Target, an integrase/recombinase from Rhodococcus opacus (possibly one domain of it): MVTVSELVSALDAELVRLGDKPSTMVWYRGCWRRLERFFASRGVQEFSVNLAMEWVDQACGGFFAKEQAGTLKPTDVYLFRVAQMLDDFAVHGAVLRRYSRTVDRLTTDQAGIVARFRAWLRAAGCAASTVRTYDTVSGAPPRV
Starting binder, a 63-residue minibinder: MSEEELKIIFKSFKKQVKIVKNGGKVSESERELALERIDMIIGEVGKHLSSEDFYEFIEKAKQ

This is the structural model for those sequences.
């Protein structure tokens, strides 16, 4: 079990170790404080990406609706990235720098590897009866 | 990216691949987040690995 407070503390220390600028750290700490307040308002101390994304949606005035409509502002995207960074750190134990357009920077050979891997993932997922597809009409959600 | 960071990222990458493969056991939003994590890990790792090492990273996660 990882509390949001423990996760924030650990990520703060790691970003300092990585040499992030003081002004950037001030901004992160402000965002984390807001996120922690949101978790506390829900009576939740354990970090979860689902609740963090609820915070993003509320803070942006409808992040996912804006994403679908193509009306996201840069500040909306920055808040989303704050939640992603916490989740990345909780899941991977590492800070992923998502500021590069990474798919645009893959070599031709690497892009081919990715394309075949994505095809393999899709085929494997279809065997599990849950389909992430572009033409699938929304059915009943998967059951645990 | 250090060898230690890459090992940590690989463990996480393999976990996300397993979530997508066994998708009927998680919510649709959890599966979508796993797919997003996969895409982001691929992009980050691809910057630091040769095509040969990148291929191995991907193929090992299928196992």
């Amino acid at each position: 079990m990882v509390t949001v407070s423990e996760l924030v503390s650990a990520l703060d220390a790691e970003l300092v170790r990585l040499g992030d600028k003081p002004s950037t750290m001030v901004w992160y700490r402000g965002c984390w404080r807001r996120l922690e307040r949101f978790f506390a308002s829900r009576g939740v101390q354990e970090f979860s990406v689902n609740l963090a994304m609820e915070w993003v949606d509320q803070a942006c005035g409808g992040f996912f609706a804006k994403e679908q409509a193509g009306t996201l502002k840069p500040t909306d995207v920055y808040l989303f990235r704050v939640a992603q960074m916490l989740d990345d750190f909780a899941v991977h134990g590492a800070v992923l720098r998502r500021y590069s357009r990474t798919v645009d920077r893959l070599t031709t050979d690497q892009a081919g590897i990715v394309a075949r891997f994505r095809a393999w993932l899709r085929a494997a997922g279809c065997a599990a009866s849950t389909v992430r597809t572009y033409d699938t009409v929304s059915g009943a959600p998967p059951r645990v | 990216m250090s060898e230690e960071e890459l090992k940590i990222i690989f463990k996480s990458f393999k976990k996300q691949v397993k979530i997508v493969k066994n998708g009927g056991k998680v919510s649709e939003s959890e599966r979508e987040l796993a797919l997003e994590r996969i895409d982001m890990i691929i992009g980050e790792v691809g910057k630091h690995l040769s095509s040969e090492d990148f291929y191995e990273f991907i193929e090992k996660a299928k196992q």

Integrases of this kind cut and rejoin DNA. The site discussed here is mostly helical. Its nonpolar residues include V49, M53, F63, F64, F80, V91, I113, V114, F117, W120 and L121, with acidic E54, E67, D87 and D88 and basic R118 among them. Loop residues such as L96, R98, Y99 and T102 complete it. The binder has three helices joined by short loops.

Every structure here is a computed model, and whether a swap helps or hurts binding is likewise a computer's prediction that no experiment has checked. Each candidate is compared with the reference, the best design so far; at first, that is the starting binder.

## Candidate 1: S12R/K62E

Q: What happens when S12 on helix 1 becomes a large, positive arginine and K62 on helix 3 changes from positive to negative?

A: The pair is predicted to be deleterious, so the reference stays. Neither the old nor the new binder has a confidently modelled placement on the target, so contacts cannot explain the result.

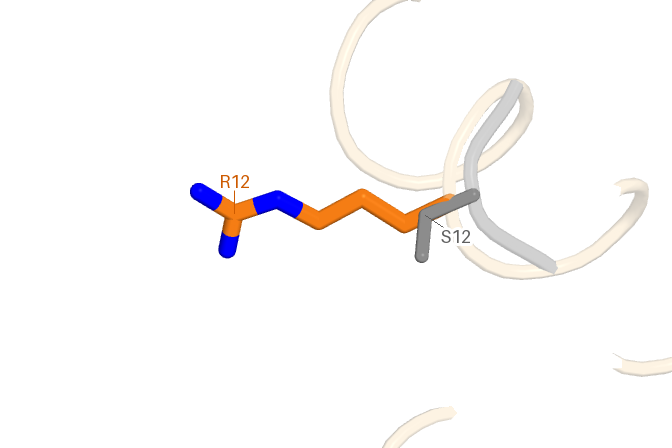
S12R in close-up, with the old side chain gray and the new one orange; target residues would be blue, but none lies close enough to be drawn. Here and below, any dashes link polar atoms that lie close in one sampled model; the text follows the consensus of the predictions, so the two can differ.

## Candidate 2: E28R/M40W

Q: Both swaps sit on helix 2. E28R reverses a charge, and M40W trades a flexible nonpolar side chain for a bulky aromatic one. Do they matter?

A: Together they are predicted to be neutral, and the reference is kept. The placement remains uncertain, so no contact can be credited or blamed.

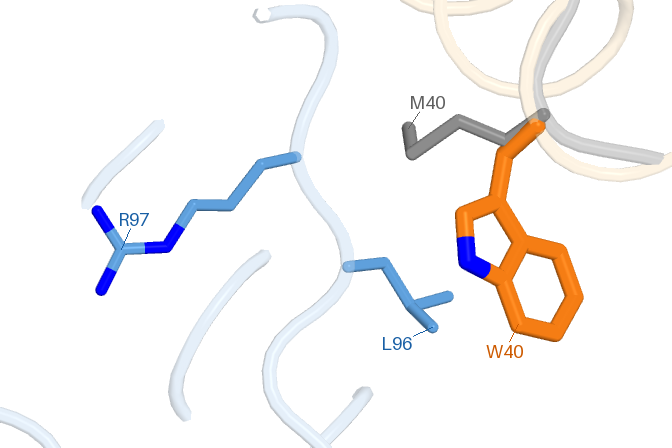
M40W in close-up near target residues L96 and R97, with the old binder laid onto the new pose.

## Candidate 3: K25Q/Y55E

Q: K25, in the first loop, loses its charge as glutamine, while Y55 on helix 3 gives up an aromatic ring for an acid. What follows?

A: This combination, too, is predicted to be neutral, and the reference does not change. Without a trustworthy pose, the roles of both residues stay open.

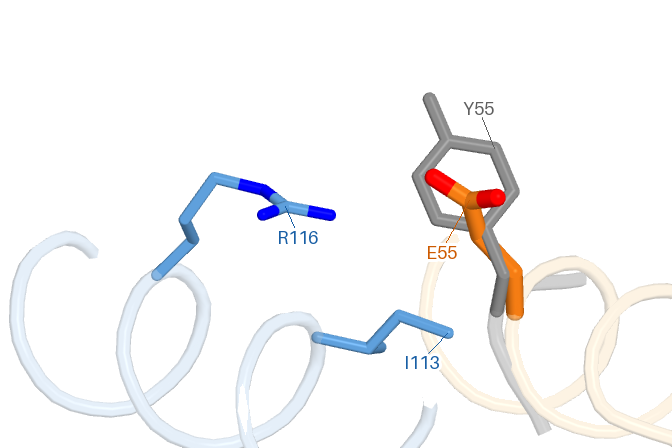
Y55E in close-up, with target residues I113 and R116.

## Candidate 4: G23Q/F54Q

Q: G23 in the first loop gains a polar side chain, and F54 on helix 3 swaps its aromatic ring for a polar amide. How does the design fare?

A: It is predicted to be deleterious; the reference holds. No reliable contacts exist before or after, and the two effects cannot be separated.

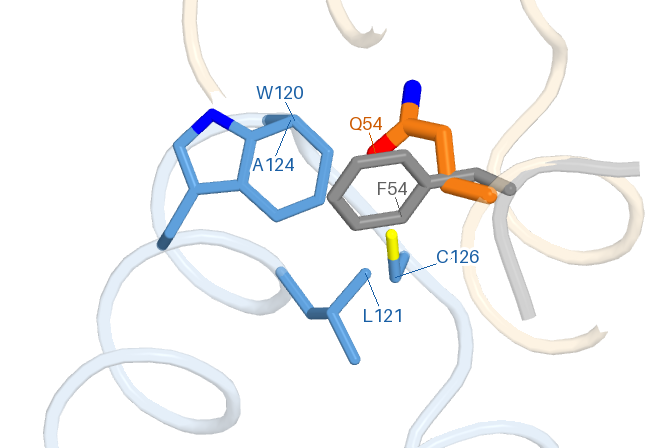
F54Q in close-up near target residues W120, L121, A124 and C126, with the old binder laid onto the new pose.

## Candidate 5: I8Y/F54Q

Q: F54Q appears again, now beside I8Y, which puts a larger aromatic side chain on helix 1. Does the new partner change the picture?

A: The prediction is again deleterious, and the reference remains. F54Q has now fared poorly with two different partners, which casts suspicion on it without isolating it. The pose is still too uncertain to say more.

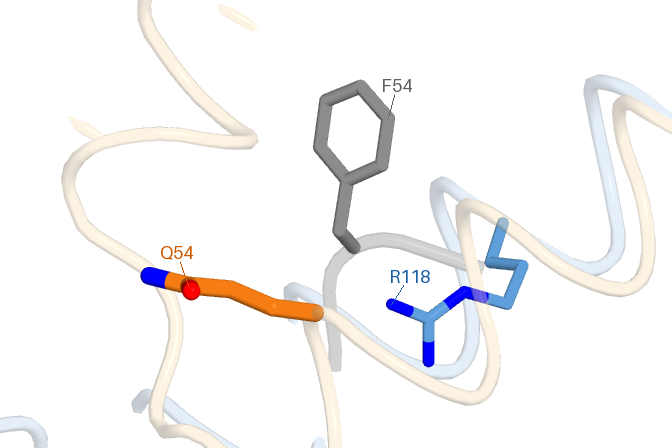
F54Q in close-up near target residue R118, with the old binder laid onto the new pose.

## Candidate 6: R31K/E36N

Q: On helix 2, R31K keeps a positive charge and E36N removes a negative one. Is either noticed?

A: The pair is predicted to be neutral, leaving the reference as it was. R31K is a conservative swap, but with no confident pose the contacts offer no explanation.

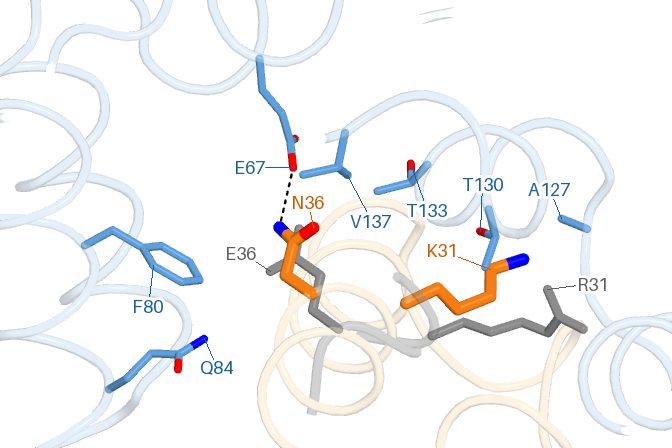
E36N and R31K in close-up, with target residues including E67, F80, Q84 and A127.

## Candidate 7: L33Y/E36I

Q: Helix 2 changes twice more: L33 becomes an aromatic tyrosine with a polar hydroxyl, and charged E36 becomes nonpolar isoleucine. What is the effect?

A: The pair is predicted to be strongly beneficial and becomes the new reference. The old contacts are unknown, but the new pose is readable: Y33 lies against V49, M53 and F80 and hydrogen-bonds to D87, while I36 meets F63, F64, E67 and F80. Nonpolar surface meeting nonpolar surface probably helps, though the two swaps share the credit.

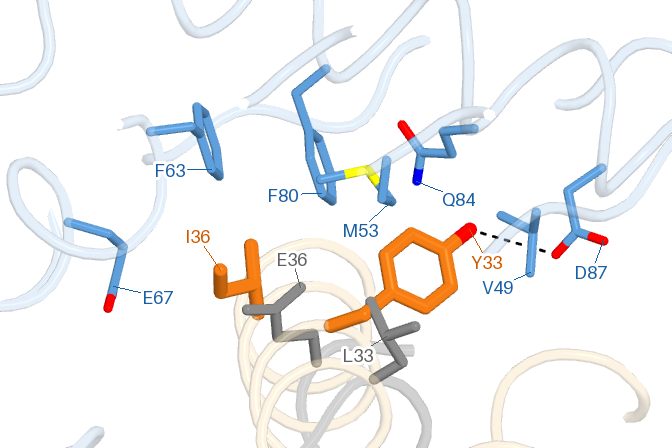
L33Y and E36I in close-up, with target residues including V49, M53, F63, F80 and D87.

## Candidate 8: S29I/D39N

Q: S29, at the start of helix 2, becomes nonpolar isoleucine, and D39, further along, loses its charge as asparagine. Gain or loss?

A: This candidate is predicted to be strongly beneficial and replaces the reference. S29 only grazed F64; I29 settles against M53, E54 and F64. D39 gives up a salt bridge with R118, and N39 makes only slight contact with Y134 and R143. I36 also loses F63. The added nonpolar contact at I29 may outweigh these losses, but the swaps were not tested apart.

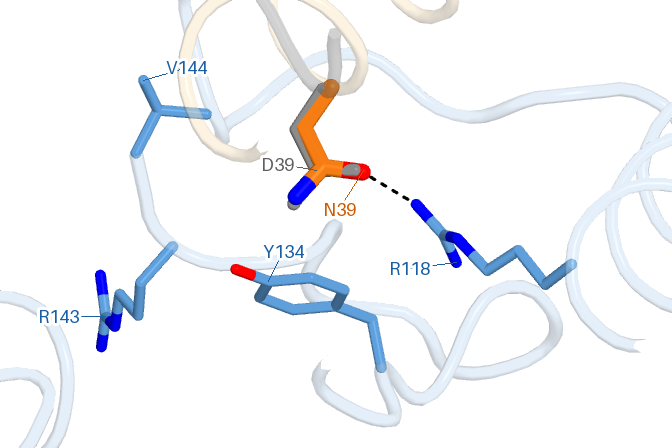
D39N in close-up, with target residues R118, Y134, R143 and V144.

## Candidate 9: N39E/F54L

Q: Position 39 gets an acid again, and F54 on helix 3 becomes a smaller nonpolar leucine. Does the balance move?

A: The pair is predicted to be neutral, so the reference stands. E39 forms a salt bridge with R118, but L54 keeps only Q110, where F54 also met I113 and V114. Elsewhere, Y33 gains Q84, I38 gains L121 and I42 gains V114, while I58 loses I113. Gains and losses may simply offset each other.

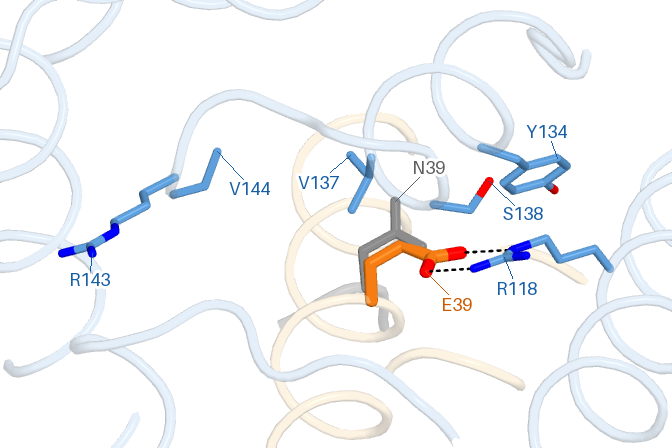
N39E in close-up, with target residues including R118, Y134 and R143.

## Candidate 10: E5K/R37F

Q: E5 on helix 1 turns from negative to positive, and R37 on helix 2 becomes an uncharged aromatic. What does the interface make of that?

A: The pair is predicted to be strongly deleterious, and the reference survives. R37 packed against Q84 and paired its charge with D88; F37 touches F80 and Q84 but cannot form that salt bridge, a likely part of the cost. Position 5 makes only slight contact either way, moving from L96 to V95. I36 gains F63 and the backbone of N39 gains a hydrogen bond to T102, while I29 loses E54.

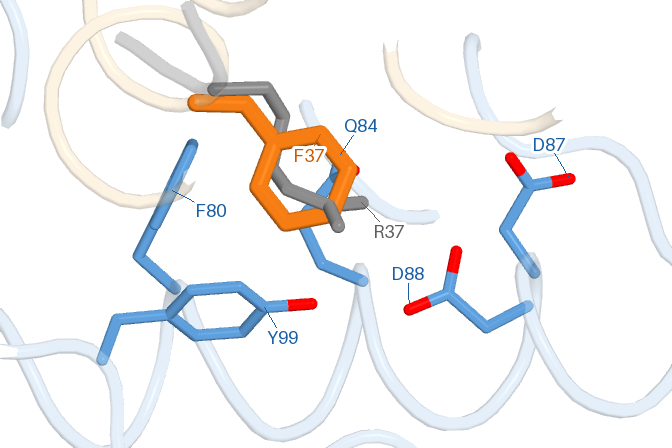
R37F in close-up, with target residues F80, Q84, D87, D88 and Y99.

## Candidate 11: E32W/K47Q

Q: Two charged residues of helix 2 become neutral, E32 as a large aromatic and K47 as a polar amide. Can the interface spare them?

A: The combination is predicted to be deleterious; the reference is retained. E32 loses its salt bridge with R132, though W32 still packs on F64 and adds Q68. K47 loses packing and a salt bridge with D104, leaving Q47 only brushing S100, T102 and R105. Losing two charge pairs is a plausible reason.

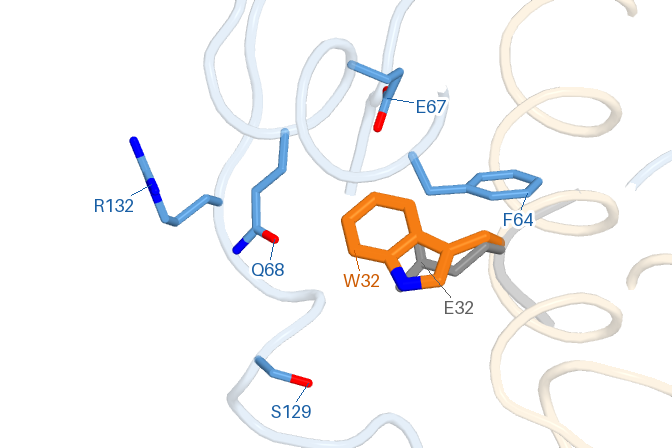
E32W in close-up, with target residues F64, E67, Q68, S129 and R132.

## Candidate 12: Y33D/R37I

Q: What if Y33 becomes a small acid and R37 a nonpolar isoleucine, both on helix 2?

A: The prediction is strongly deleterious, and the reference stays put. Y33 loses V49, M53, F80 and its bond to D87. D33 instead meets H92 and R98, but sits near D88, whose like charge should repel it. R37 loses Q84 and D88, and I37 turns to H92 and L96. The whole pose shifts, costing contacts from I8, I29 and E30, so neither swap can be blamed alone.

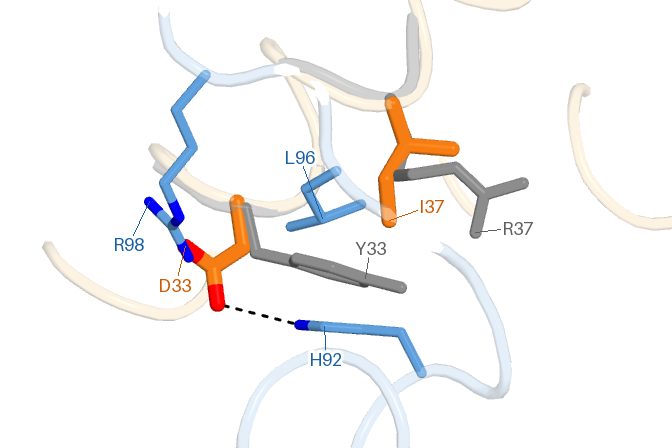
Y33D and R37I in close-up near target residues H92, L96 and R98, with the old binder laid onto the new pose.

## Candidate 13: F13Y/F54N

Q: F13 on helix 1 gains a hydroxyl as tyrosine, and F54 on helix 3 becomes a small polar asparagine. How do they do?

A: Together they are predicted to be strongly deleterious, so nothing is carried forward. F13 rested on F117, and F54 on Q110, I113 and V114; neither replacement has a confident placement. Asparagine's polarity probably suits I113 and V114 poorly, but the share due to F13Y is unknown.

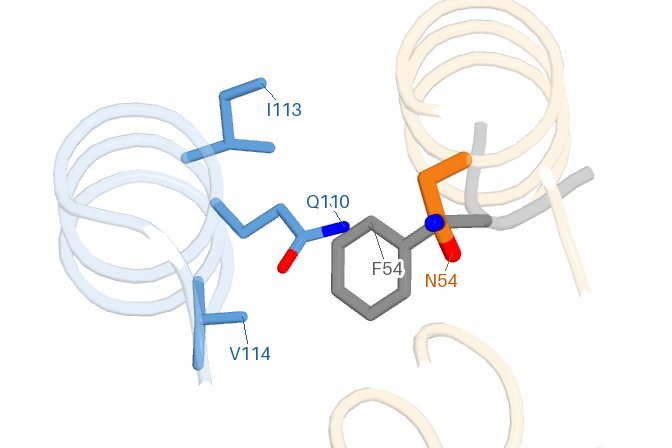
F54N in close-up, with target residues Q110, I113 and V114.

## Candidate 14: E30S/K62F

Q: E30 on helix 2 shrinks to an uncharged serine, and K62 near the end of helix 3 becomes aromatic. What changes?

A: The pair is predicted to be strongly deleterious, and the reference is unchanged. S30 keeps the hydrogen bond to N50 but loses packing there; F62 still meets F117 and W120, as K62 did. Such small differences do not explain so large a drop.

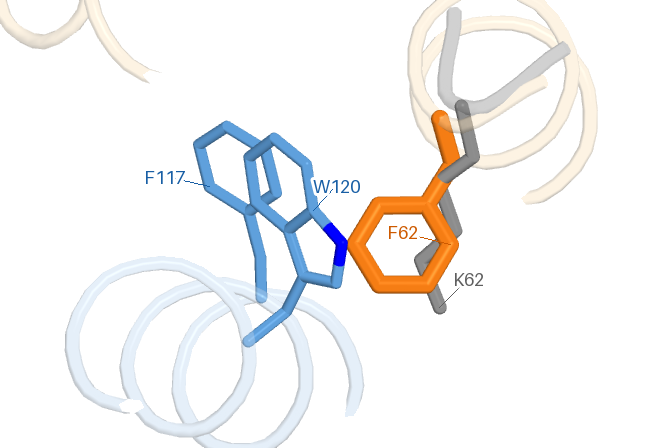
K62F in close-up, with target residues F117 and W120.

## Candidate 15: K15R/S51T

Q: Two mild swaps: K15R on helix 1 keeps its positive charge, and S51T at the start of helix 3 adds a little bulk. Is there any effect?

A: They are predicted to be beneficial and form the new reference. K15 only grazed V91, whereas R15 packs against it; the larger side chain may reach it better. T51 keeps the same light contacts with T107, D109, Q110 and I113, and E30 loses its hydrogen bond to N50. The credit remains shared.

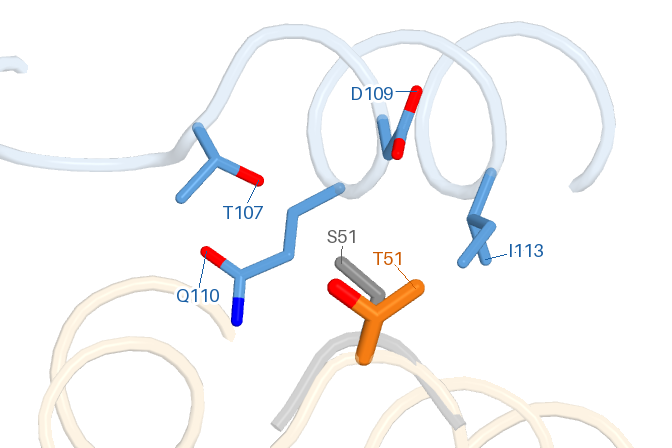
S51T in close-up, with target residues T107, D109, Q110 and I113.

## Candidate 16: R15A/K62M

Q: R15 is cut back to alanine, and K62 becomes an uncharged, nonpolar methionine. Does the design hold up?

A: It is predicted to be deleterious, and the reference stays. A15 has no steady target contact, probably because it is too small to replace arginine against V91. M62 keeps F117 and W120. I38 gains F117, but S27 loses its hydrogen bond to N50.

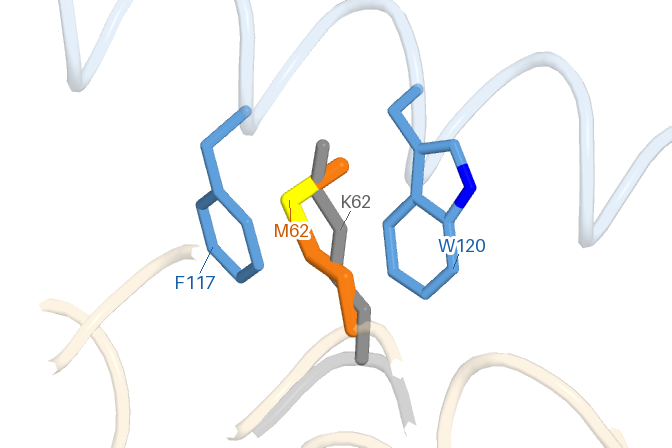
K62M in close-up, with target residues F117 and W120.

## Candidate 17: S12H/E28Q

Q: S12 on helix 1 becomes a larger, ring-bearing histidine, and E28 on helix 2 loses its charge. Where does that lead?

A: To a strongly deleterious prediction; the reference is kept. Yet H12 adds contacts: S12 met only H92, while H12 packs on D88, V91 and H92 and hydrogen-bonds to D88 and H92. Position 28 has no steady contact either way. R15 gains a salt bridge with D87 and E30 a hydrogen bond to N50, while S27 loses its own to N50. The contacts do not account for this result.

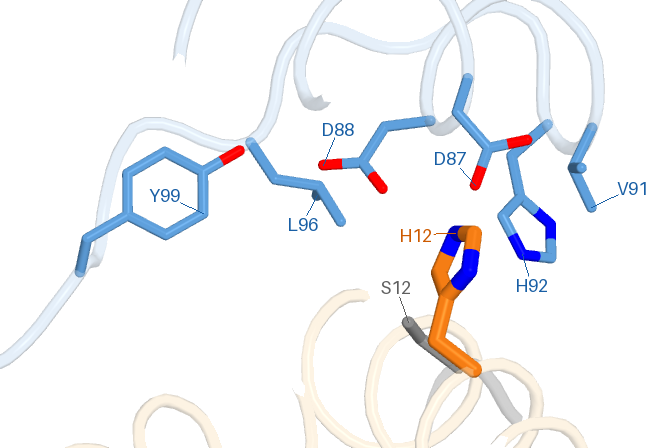
S12H in close-up, with target residues including D87, D88, V91 and H92.

## Candidate 18: G23S/K47E

Q: G23 in the first loop gains a small polar side chain, and K47 at the end of helix 2 reverses its charge. Does either register?

A: The pair is predicted to be neutral, so the reference remains. S23 adds slight contact with G125 and S129 to that with A128. K47 merely brushed S100, while E47 forms a salt bridge with R105. An exposed charge pair may add little, though a hidden cost from G23S is possible.

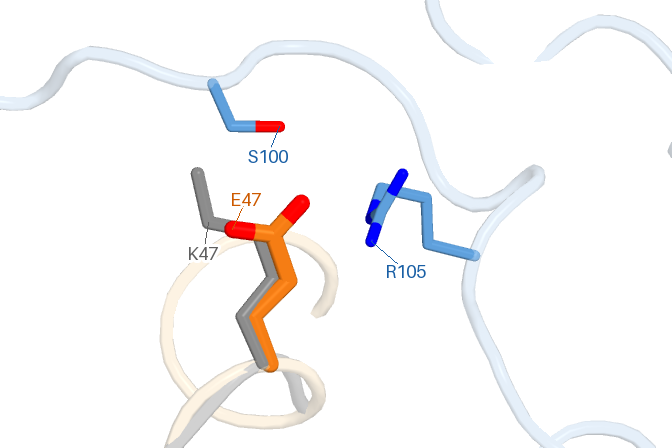
K47E in close-up, with target residues S100 and R105.

## Candidate 19: R31N/F54H

Q: R31 on helix 2 loses its charge, and F54 on helix 3 becomes a more polar ring, histidine. What is the verdict?

A: The pair is predicted to be deleterious, and the reference stands. Position 31 has no steady contact before or after. F54 loses Q110, I113 and V114, and H54 packs on L106 instead; its polarity may suit the nonpolar patch less well. I38 gains L121 and T51 gains Q110, but S27 loses N50 and I58 loses I113.

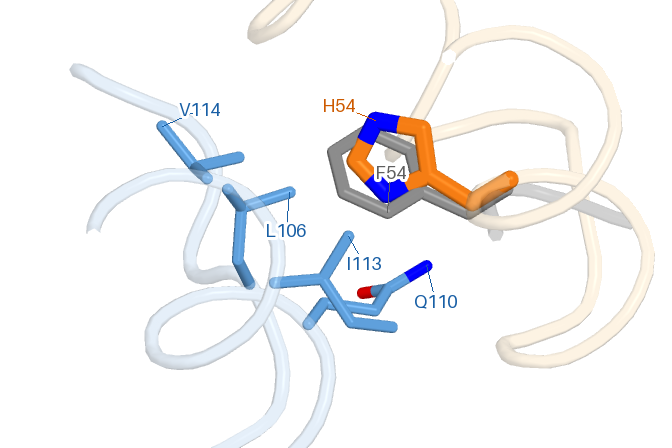
F54H in close-up, with target residues L106, Q110, I113 and V114.

## The design that remains

The overall best is the reference set by K15R/S51T, which also carries L33Y/E36I and S29I/D39N. It is predicted to be strongly beneficial relative to the start, with a confidently modelled interface.

Final design: MSEEELKIIFKSFKRQVKIVKNGGKVSEIEREYALIRINMIIGEVGKHLSTEDFYEFIEKAKQ

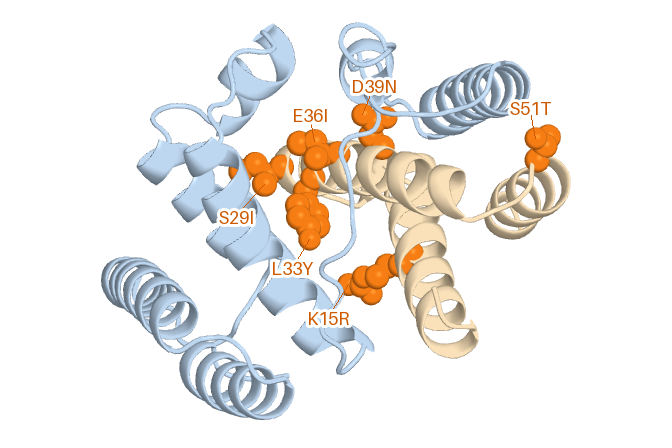
The whole final complex, with the target pale blue, the binder pale orange, and the side chains that differ from the start shown as orange spheres.

## What this target wants from a binder

The predictions favor a helix 2 that mixes nonpolar and charged side chains. Positions 29 and 36 suit isoleucine, facing F64 and its neighbors. Position 33 suits tyrosine, which joins an aromatic ring to a hydrogen bond with D87; an acid there came with a strong loss. Position 37 favors arginine, which pairs with D88, since both nonpolar replacements appeared in strongly deleterious pairs.

On helix 3, position 54 wants a nonpolar side chain against I113 and V114. Phenylalanine is the safe choice and leucine looks tolerable, while glutamine, asparagine and histidine all came in losing pairs. K62 is best left alone: acidic, aromatic and nonpolar replacements all sat in losing pairs, for reasons the contacts do not show.

On helix 1, position 15 favors a long, positive side chain beside V91, and position 12 is best kept small, as arginine and histidine both came with losses. F13, against F117, is worth keeping, though its only test was shared.

Charge matters unevenly. At position 39, asparagine and glutamate look about equal despite the salt bridge with R118, and position 47 gives mixed signals. Avoid polar swaps in the nonpolar patch, and do not count contacts alone: S12H gained several and still fared badly. Most swaps were tested in pairs, so these lessons are leads to test singly.